# Minibinder design against mitochondrial ATP synthase subunit delta

Target, from Mycena citricolor: MASLRLVASAVRRAPAALSLGKRGYAEASDKIKLSLALPHQSIFSSADVVQVNICAATGDMGILANHVPSVEPLRAGVVEVIESSGSKKWFVSGGFATVHPGNKLTVNVVEAAPLEEFSPEAIRTNLQEALRVAGGNGSEEDKLEARIEADVYEALQHAVASK

Starting minibinder, 73 residues: PSPEERAEMLEAMAEAYDALADLVEARGPDDPASKEGAKQFLAANLRFHRGELSPEEQEEIMRELAEEFKALQ

Here is the predicted structure of the unmutated complex.
């Protein structure tokens, strides 16, 4: 047991130090741990980032530290990863995001590429072809496939124009 | 949709994604089965976001895809 005389004034401070609040303030992070993955590749693996912006089914969302746990289906659109050093934009074709307890975010998508890798001219050409097929007289399977492609190219065209 | 319906749909989507990831790992991303699986997942995703599928229909489709992907590994 600590000495009451010296520790009387220090004990008043030491009981505050004896408080078990060390856990509560030890790592009040302003960062989140991001894992962004494709079925065959990891783009980010538990990376410290400031914010991630996603295109959720209910609308665009920003995920920062202390976001409530959530699972969000993703539309084709931009995932923006904001790091301390800058931001990077990835176009993703769809998937879902899971906000875990403890400032952890997992984003699982089917396809992804850096937004700057896309040619606006190639997007326009592929979009027009997909629209032609989707509106044509082909099989229902071919038209469905073309509609999926057209929706992705439309989202991509919008993303490149808004960059 | 009820919280239970949303949760069941999301669980099925996660299961289908995990099965797709296992299929792609087993066969590679360029294998026709892997490419077709990715297209099927995205087709259901698109239809859901366009309002063409209820959460229950999406759940059913995703559970069927998960089984198909597991069978193709």

The site combines the target's strands and loops around P39, P73, F96 and V110 with a helix carrying E145, R147, I148 and D151. Binder helix 1 lies across target P73, F96 and P39, while helix 2 and the following loop reach from the strands to the target helix. All structures and binding effects here are computed from modelled interfaces, not measured. Each round mutates the working design, meaning the best one so far.

Round 1. V24→I, H49→N and E52→R together bring a large predicted loss. In the starting binder, V24 rests against target P39 and H40, H49 hydrogen-bonds to the backbone of target L74, and E52 forms a salt bridge with target R147. The variant cannot be placed reliably, so its contacts are unknown. Charge reversal near R147 is a plausible cause, but the mutations are not separated here. None is kept.

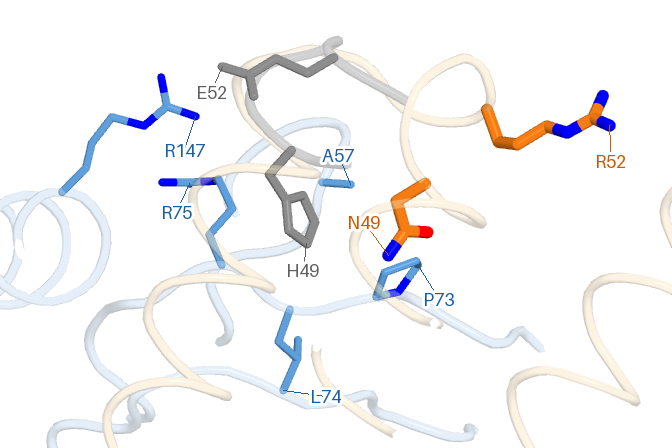
H49→N and E52→R laid onto the earlier pose near target P73, L74 and R147, with old side chains gray, new ones orange and target residues blue. Each close-up shows one of several predicted models, with close polar atoms joined by dashes; a bond that most other predictions lack is treated as absent in the text.

Round 2. R50→E is expected to reduce affinity sharply. Binder R50 sits near the like-charged target R147 but pairs with target D151. Glutamate might seem a good partner for R147, yet no trustworthy complex emerges. The D151 salt bridge probably outweighs the nearby repulsion, and R50 stays.

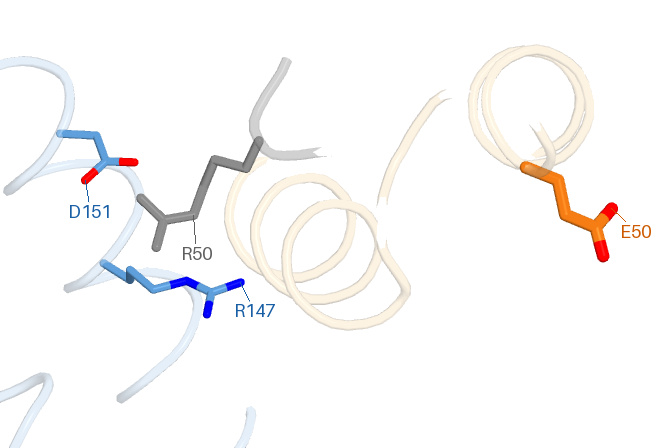
R50→E superimposed on the earlier pose, with target R147 and D151.

Round 3. L20→E is strongly disfavored by the calculation. Binder L20 only grazes target P39 and V110, so lost contacts hardly explain the result, and the variant's placement is uncertain. A charge may be costly beside these nonpolar residues, or may disturb the binder's own packing. Leucine is retained.

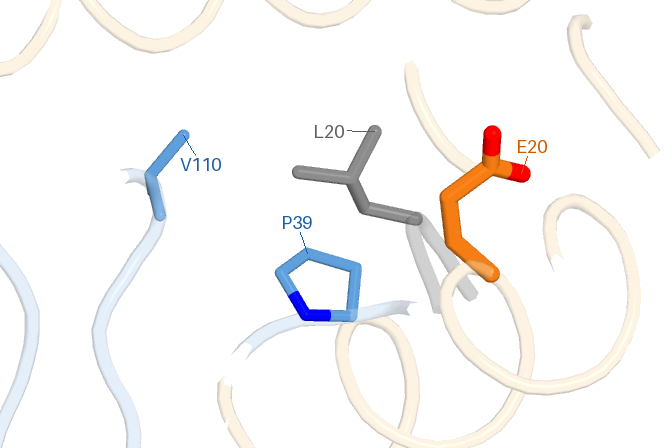
L20→E laid onto the earlier pose beside target P39 and V110.

Round 4. With Y17→Q, the design is predicted to bind far worse. Binder Y17 lies against target P39, F96, N108 and V109 and hydrogen-bonds to the target backbone at A37 and V109. The variant has no dependable binding mode. Glutamine can form hydrogen bonds but presumably cannot replace the ring's broad surface, so Y17 remains.

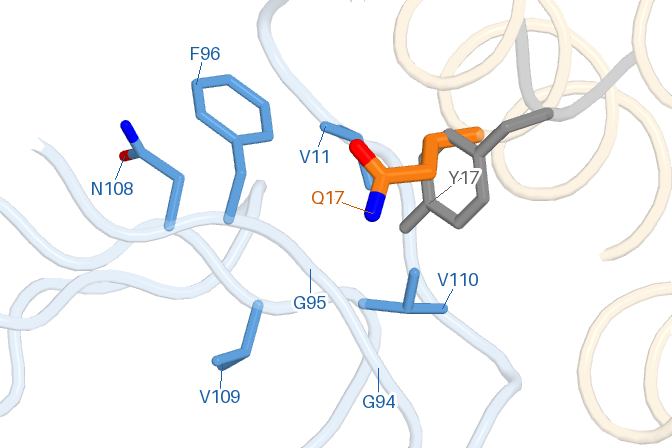
Y17→Q with target F96, N108, V109 and V110.

Round 5. V24→A leaves predicted affinity about the same. Alanine retains only faint contact with target P39 and H40, where valine fits closely, but binder L20 now settles against P39 and may compensate. The working design keeps V24.

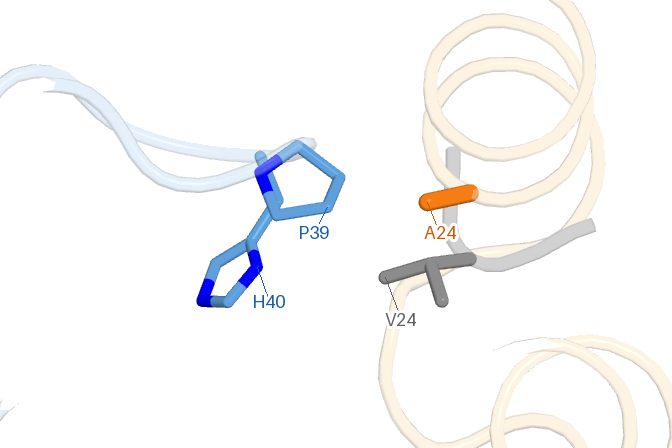
V24→A beside target P39 and H40.

Round 6. The modelled interface deteriorates with H49→F. Phenylalanine covers the same target residues as histidine, A57, P73, L74 and R75, but loses the hydrogen bond to the L74 backbone. This suggests that histidine's polar ring supplies something that packing alone cannot. The mutation is dropped.

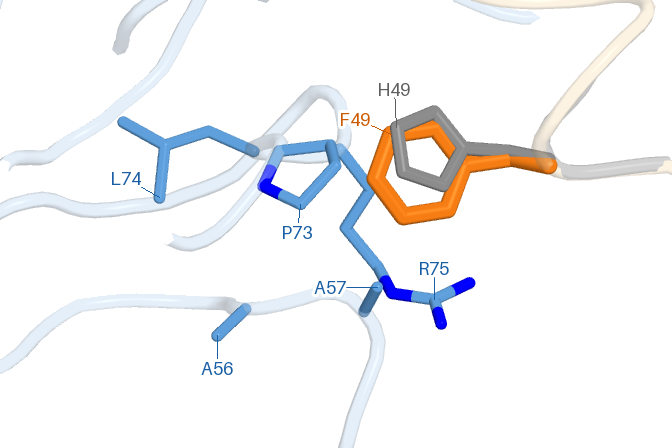
H49→F among target A57, P73, L74 and R75.

Round 7. M13→Y, A14→I and N45→Q produce no clear predicted change. Binder Y13 keeps methionine's contact with target P73, reaches F96 and hydrogen-bonds to the G95 backbone. Binder I14 meets target F96 as alanine does, and Q45 preserves the bond to target L74 while reaching G94. However, binder Y17 loses its bond to target A37, and binder L42 and F48 lose some packing. Gains and losses may cancel, and the set is not adopted.

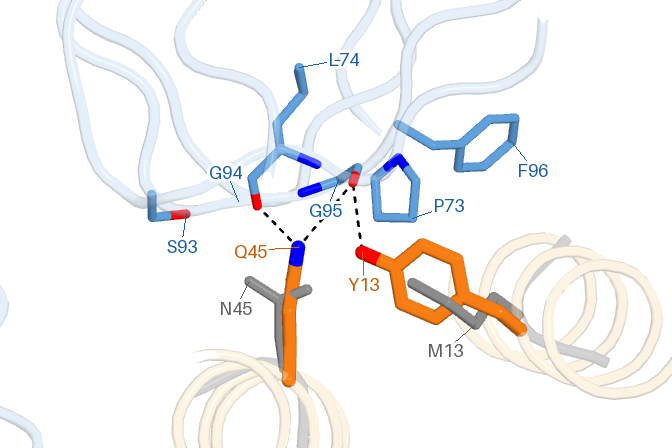
M13→Y and N45→Q with target P73, L74, G94, G95 and F96.

Round 8. E52→F gives a large predicted loss. It removes the charge that pairs this binder loop with target R147, and the resulting complex is too uncertain to interpret. Aromatic rings can stack against arginine, but that apparently offers no substitute here. E52 stays.

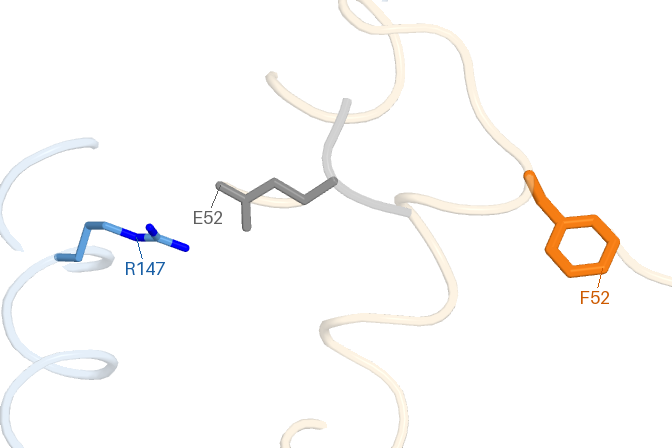
E52→F overlaid on the earlier pose near target R147.

Round 9. E52→H is also expected to reduce affinity greatly, and is discarded. Histidine is polar but mostly neutral, and again the binder has no reliable placement. Together with the phenylalanine result, this points to a need for negative charge opposite target R147, which would also fit round 1.

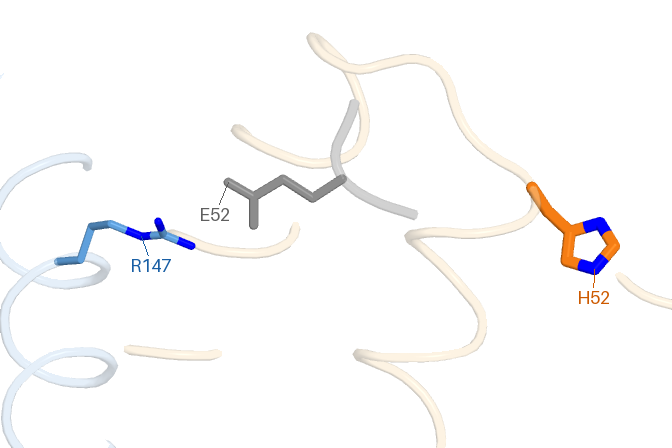
E52→H laid onto the earlier pose, with target R147.

Round 10. P29→D is disfavored by the calculation. Aspartate keeps proline's contact with target H40 and adds a hydrogen bond to it, while binder L42 loses contact with target G94. These changes do not clearly explain the outcome, though proline's rigidity may help shape the binder loop. P29 is retained.

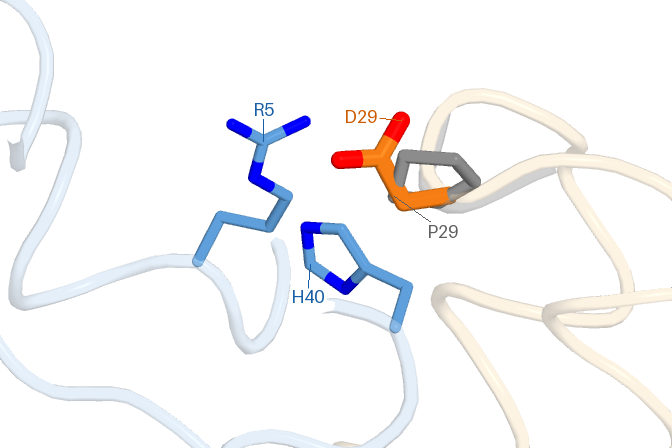
P29→D with target H40 and R5.

Round 11. The combination A14→P, Y17→F and V24→L is predicted to bind worse. Binder P14 still meets target F96. Binder F17 keeps the ring's packing but loses the hydrogen bonds to target A37 and V109, and binder L24 touches target P39 but no longer H40. The missing hydroxyl and a proline within helix 1 are both plausible causes, though neither is isolated. All three are dropped.

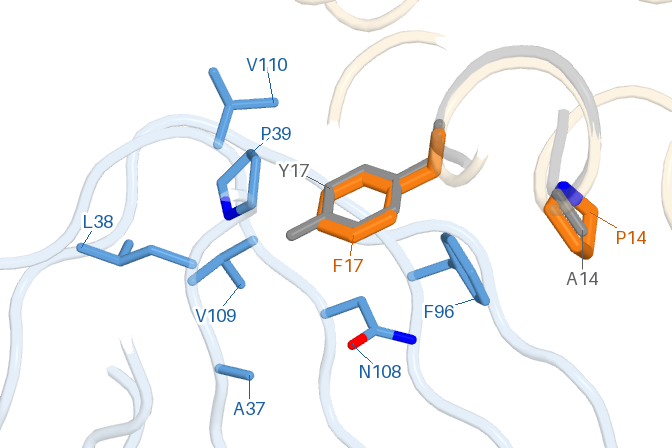
Y17→F and A14→P with target A37, P39, F96 and V109.

Round 12. F41→L causes a steep predicted loss. Binder F41 leans on target V110, whereas the leucine variant cannot be positioned with confidence. Hydrophobicity alone seems insufficient, and the larger, flat ring may fill space or brace the binder's helices. F41 stays.

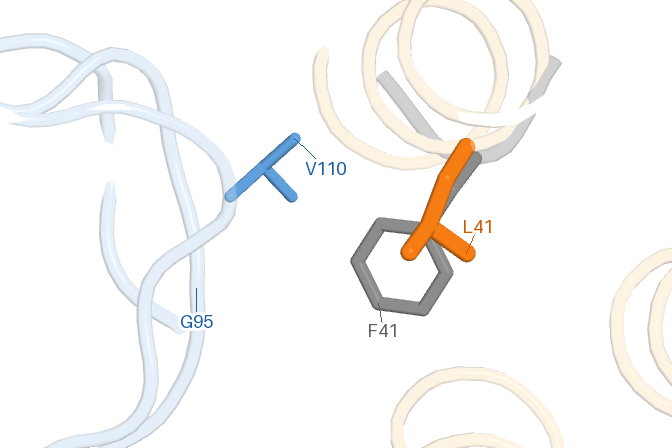
F41→L near target G95 and V110.

Round 13. E25→K is expected to enhance affinity. In helix 1, binder E25 has no consistent target contact, and lysine only brushes target P39, so direct contacts explain little. Longer-range electrostatics or an effect within the binder may contribute. K25 enters the working design.

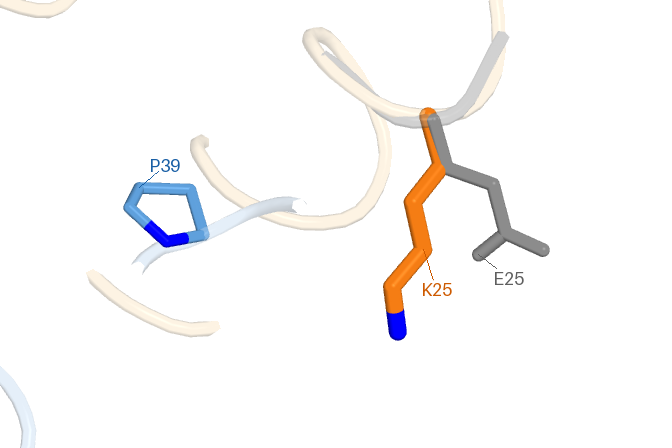
E25→K beside target P39.

Round 14. The modelled interface improves with A14→I, K39→R and A43→T. Binder I14 presents a larger nonpolar group to target F96. Binder R39 only skims target E145, lysine's salt-bridge partner, and binder T43 touches target I148 more lightly than alanine does. Elsewhere, binder L46 reaches target V152 and binder E36 is no longer close to the like-charged target E141, while binder M13 and L42 lose some packing. No single mutation can be credited, especially as I14 also appears in the neutral round 7. All three are carried forward.

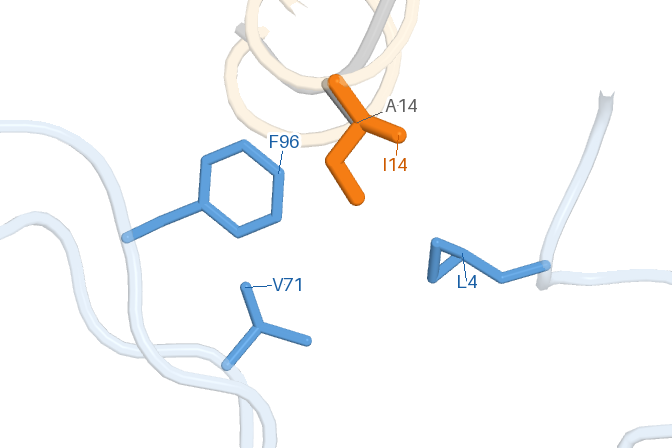
A14→I with target L4, V71 and F96.

Round 15. R50→Y is predicted to bind much worse. Tyrosine makes only marginal contact with target D151 in place of arginine's salt bridge. The binder shifts, gaining some nonpolar contacts but breaking the links from its R6 to target V71 and E72. As in round 2, a positive charge facing D151 appears important, and R50 is kept.

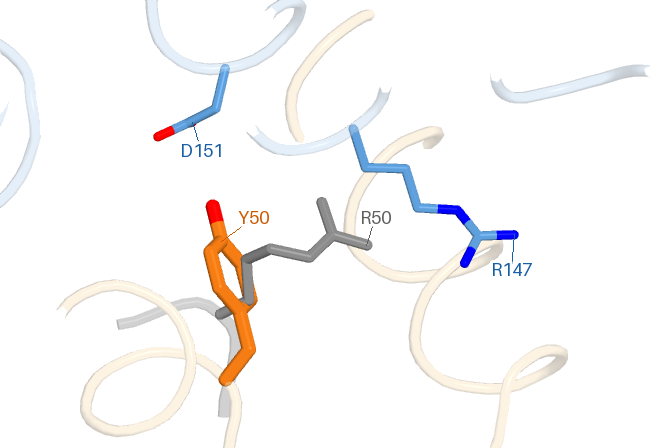
R50→Y with target R147 and D151.

Round 16. N45→L yields a predicted gain. This helix 2 position trades a hydrogen bond to the target L74 backbone for close contact with G94 and G95. Glycines leave the backbone accessible, plausibly offering leucine a flat surface. Binder M13 also gains contact with target P73 and F96, and binder L42 with target G94. The added packing seems to outweigh the loss of binder R6's salt bridge to target E72 and binder L46's contact with target V152. L45 joins the working design.

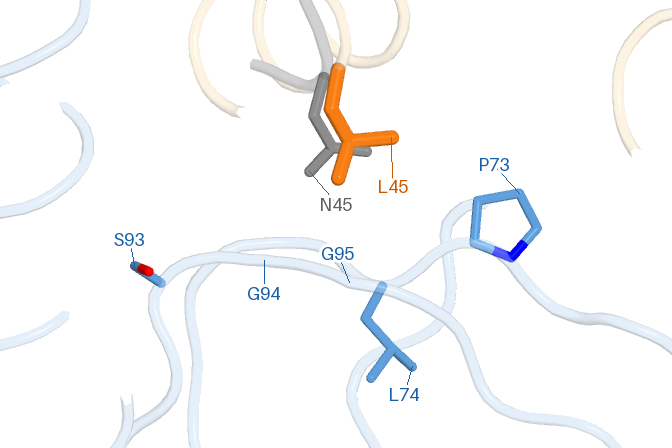
N45→L with target L74, G94 and G95.

The best design overall carries A14→I, E25→K, K39→R, A43→T and N45→L. Its interface is modelled with confidence, and it is predicted to bind far better than the start.

Final sequence: PSPEERAEMLEAMIEAYDALADLVKARGPDDPASKEGARQFLTALLRFHRGELSPEEQEEIMRELAEEFKALQ

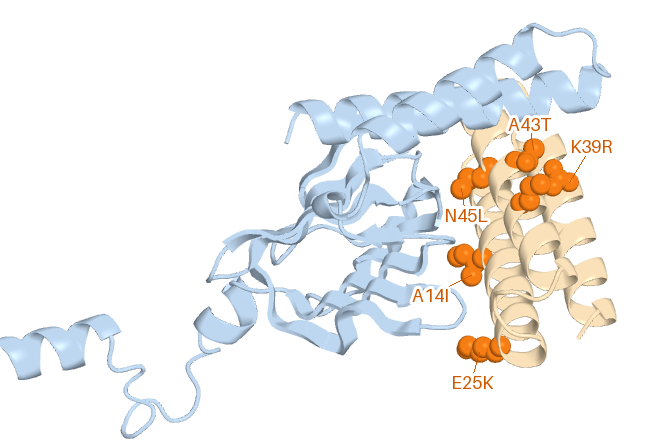
The whole final complex, with the target pale blue, the binder pale orange and side chains that differ from the start as orange spheres.

Against this target, the predictions favor a largely nonpolar binder face with well-placed hydrogen bonds to the target backbone. Binder L10, M13 and I14 cover the target's V71, P73 and F96 patch, an aromatic F41 meets target V110, and leucine at 45 suits target G94 and G95. Positions 17 and 49 favor rings that both pack and hydrogen-bond, with tyrosine at target V109 and histidine at target L74.

Along the target helix, the calculations favor binder R50 opposite D151, with binder T43, L46 and R47 around target I148. Binder R39 pairs with target E145 in the final model. Glutamate is favored at binder position 52, although its starting salt bridge to target R147 is not among the final contacts. Lysine is preferred to glutamate at 25 for unclear reasons, and position 24 tolerates alanine. The predictions argue against removing or reversing the binder's charges at 50 and 52, placing an acid at 20, replacing P29 with aspartate, losing the rings at 17 and 41, or making 49 purely nonpolar.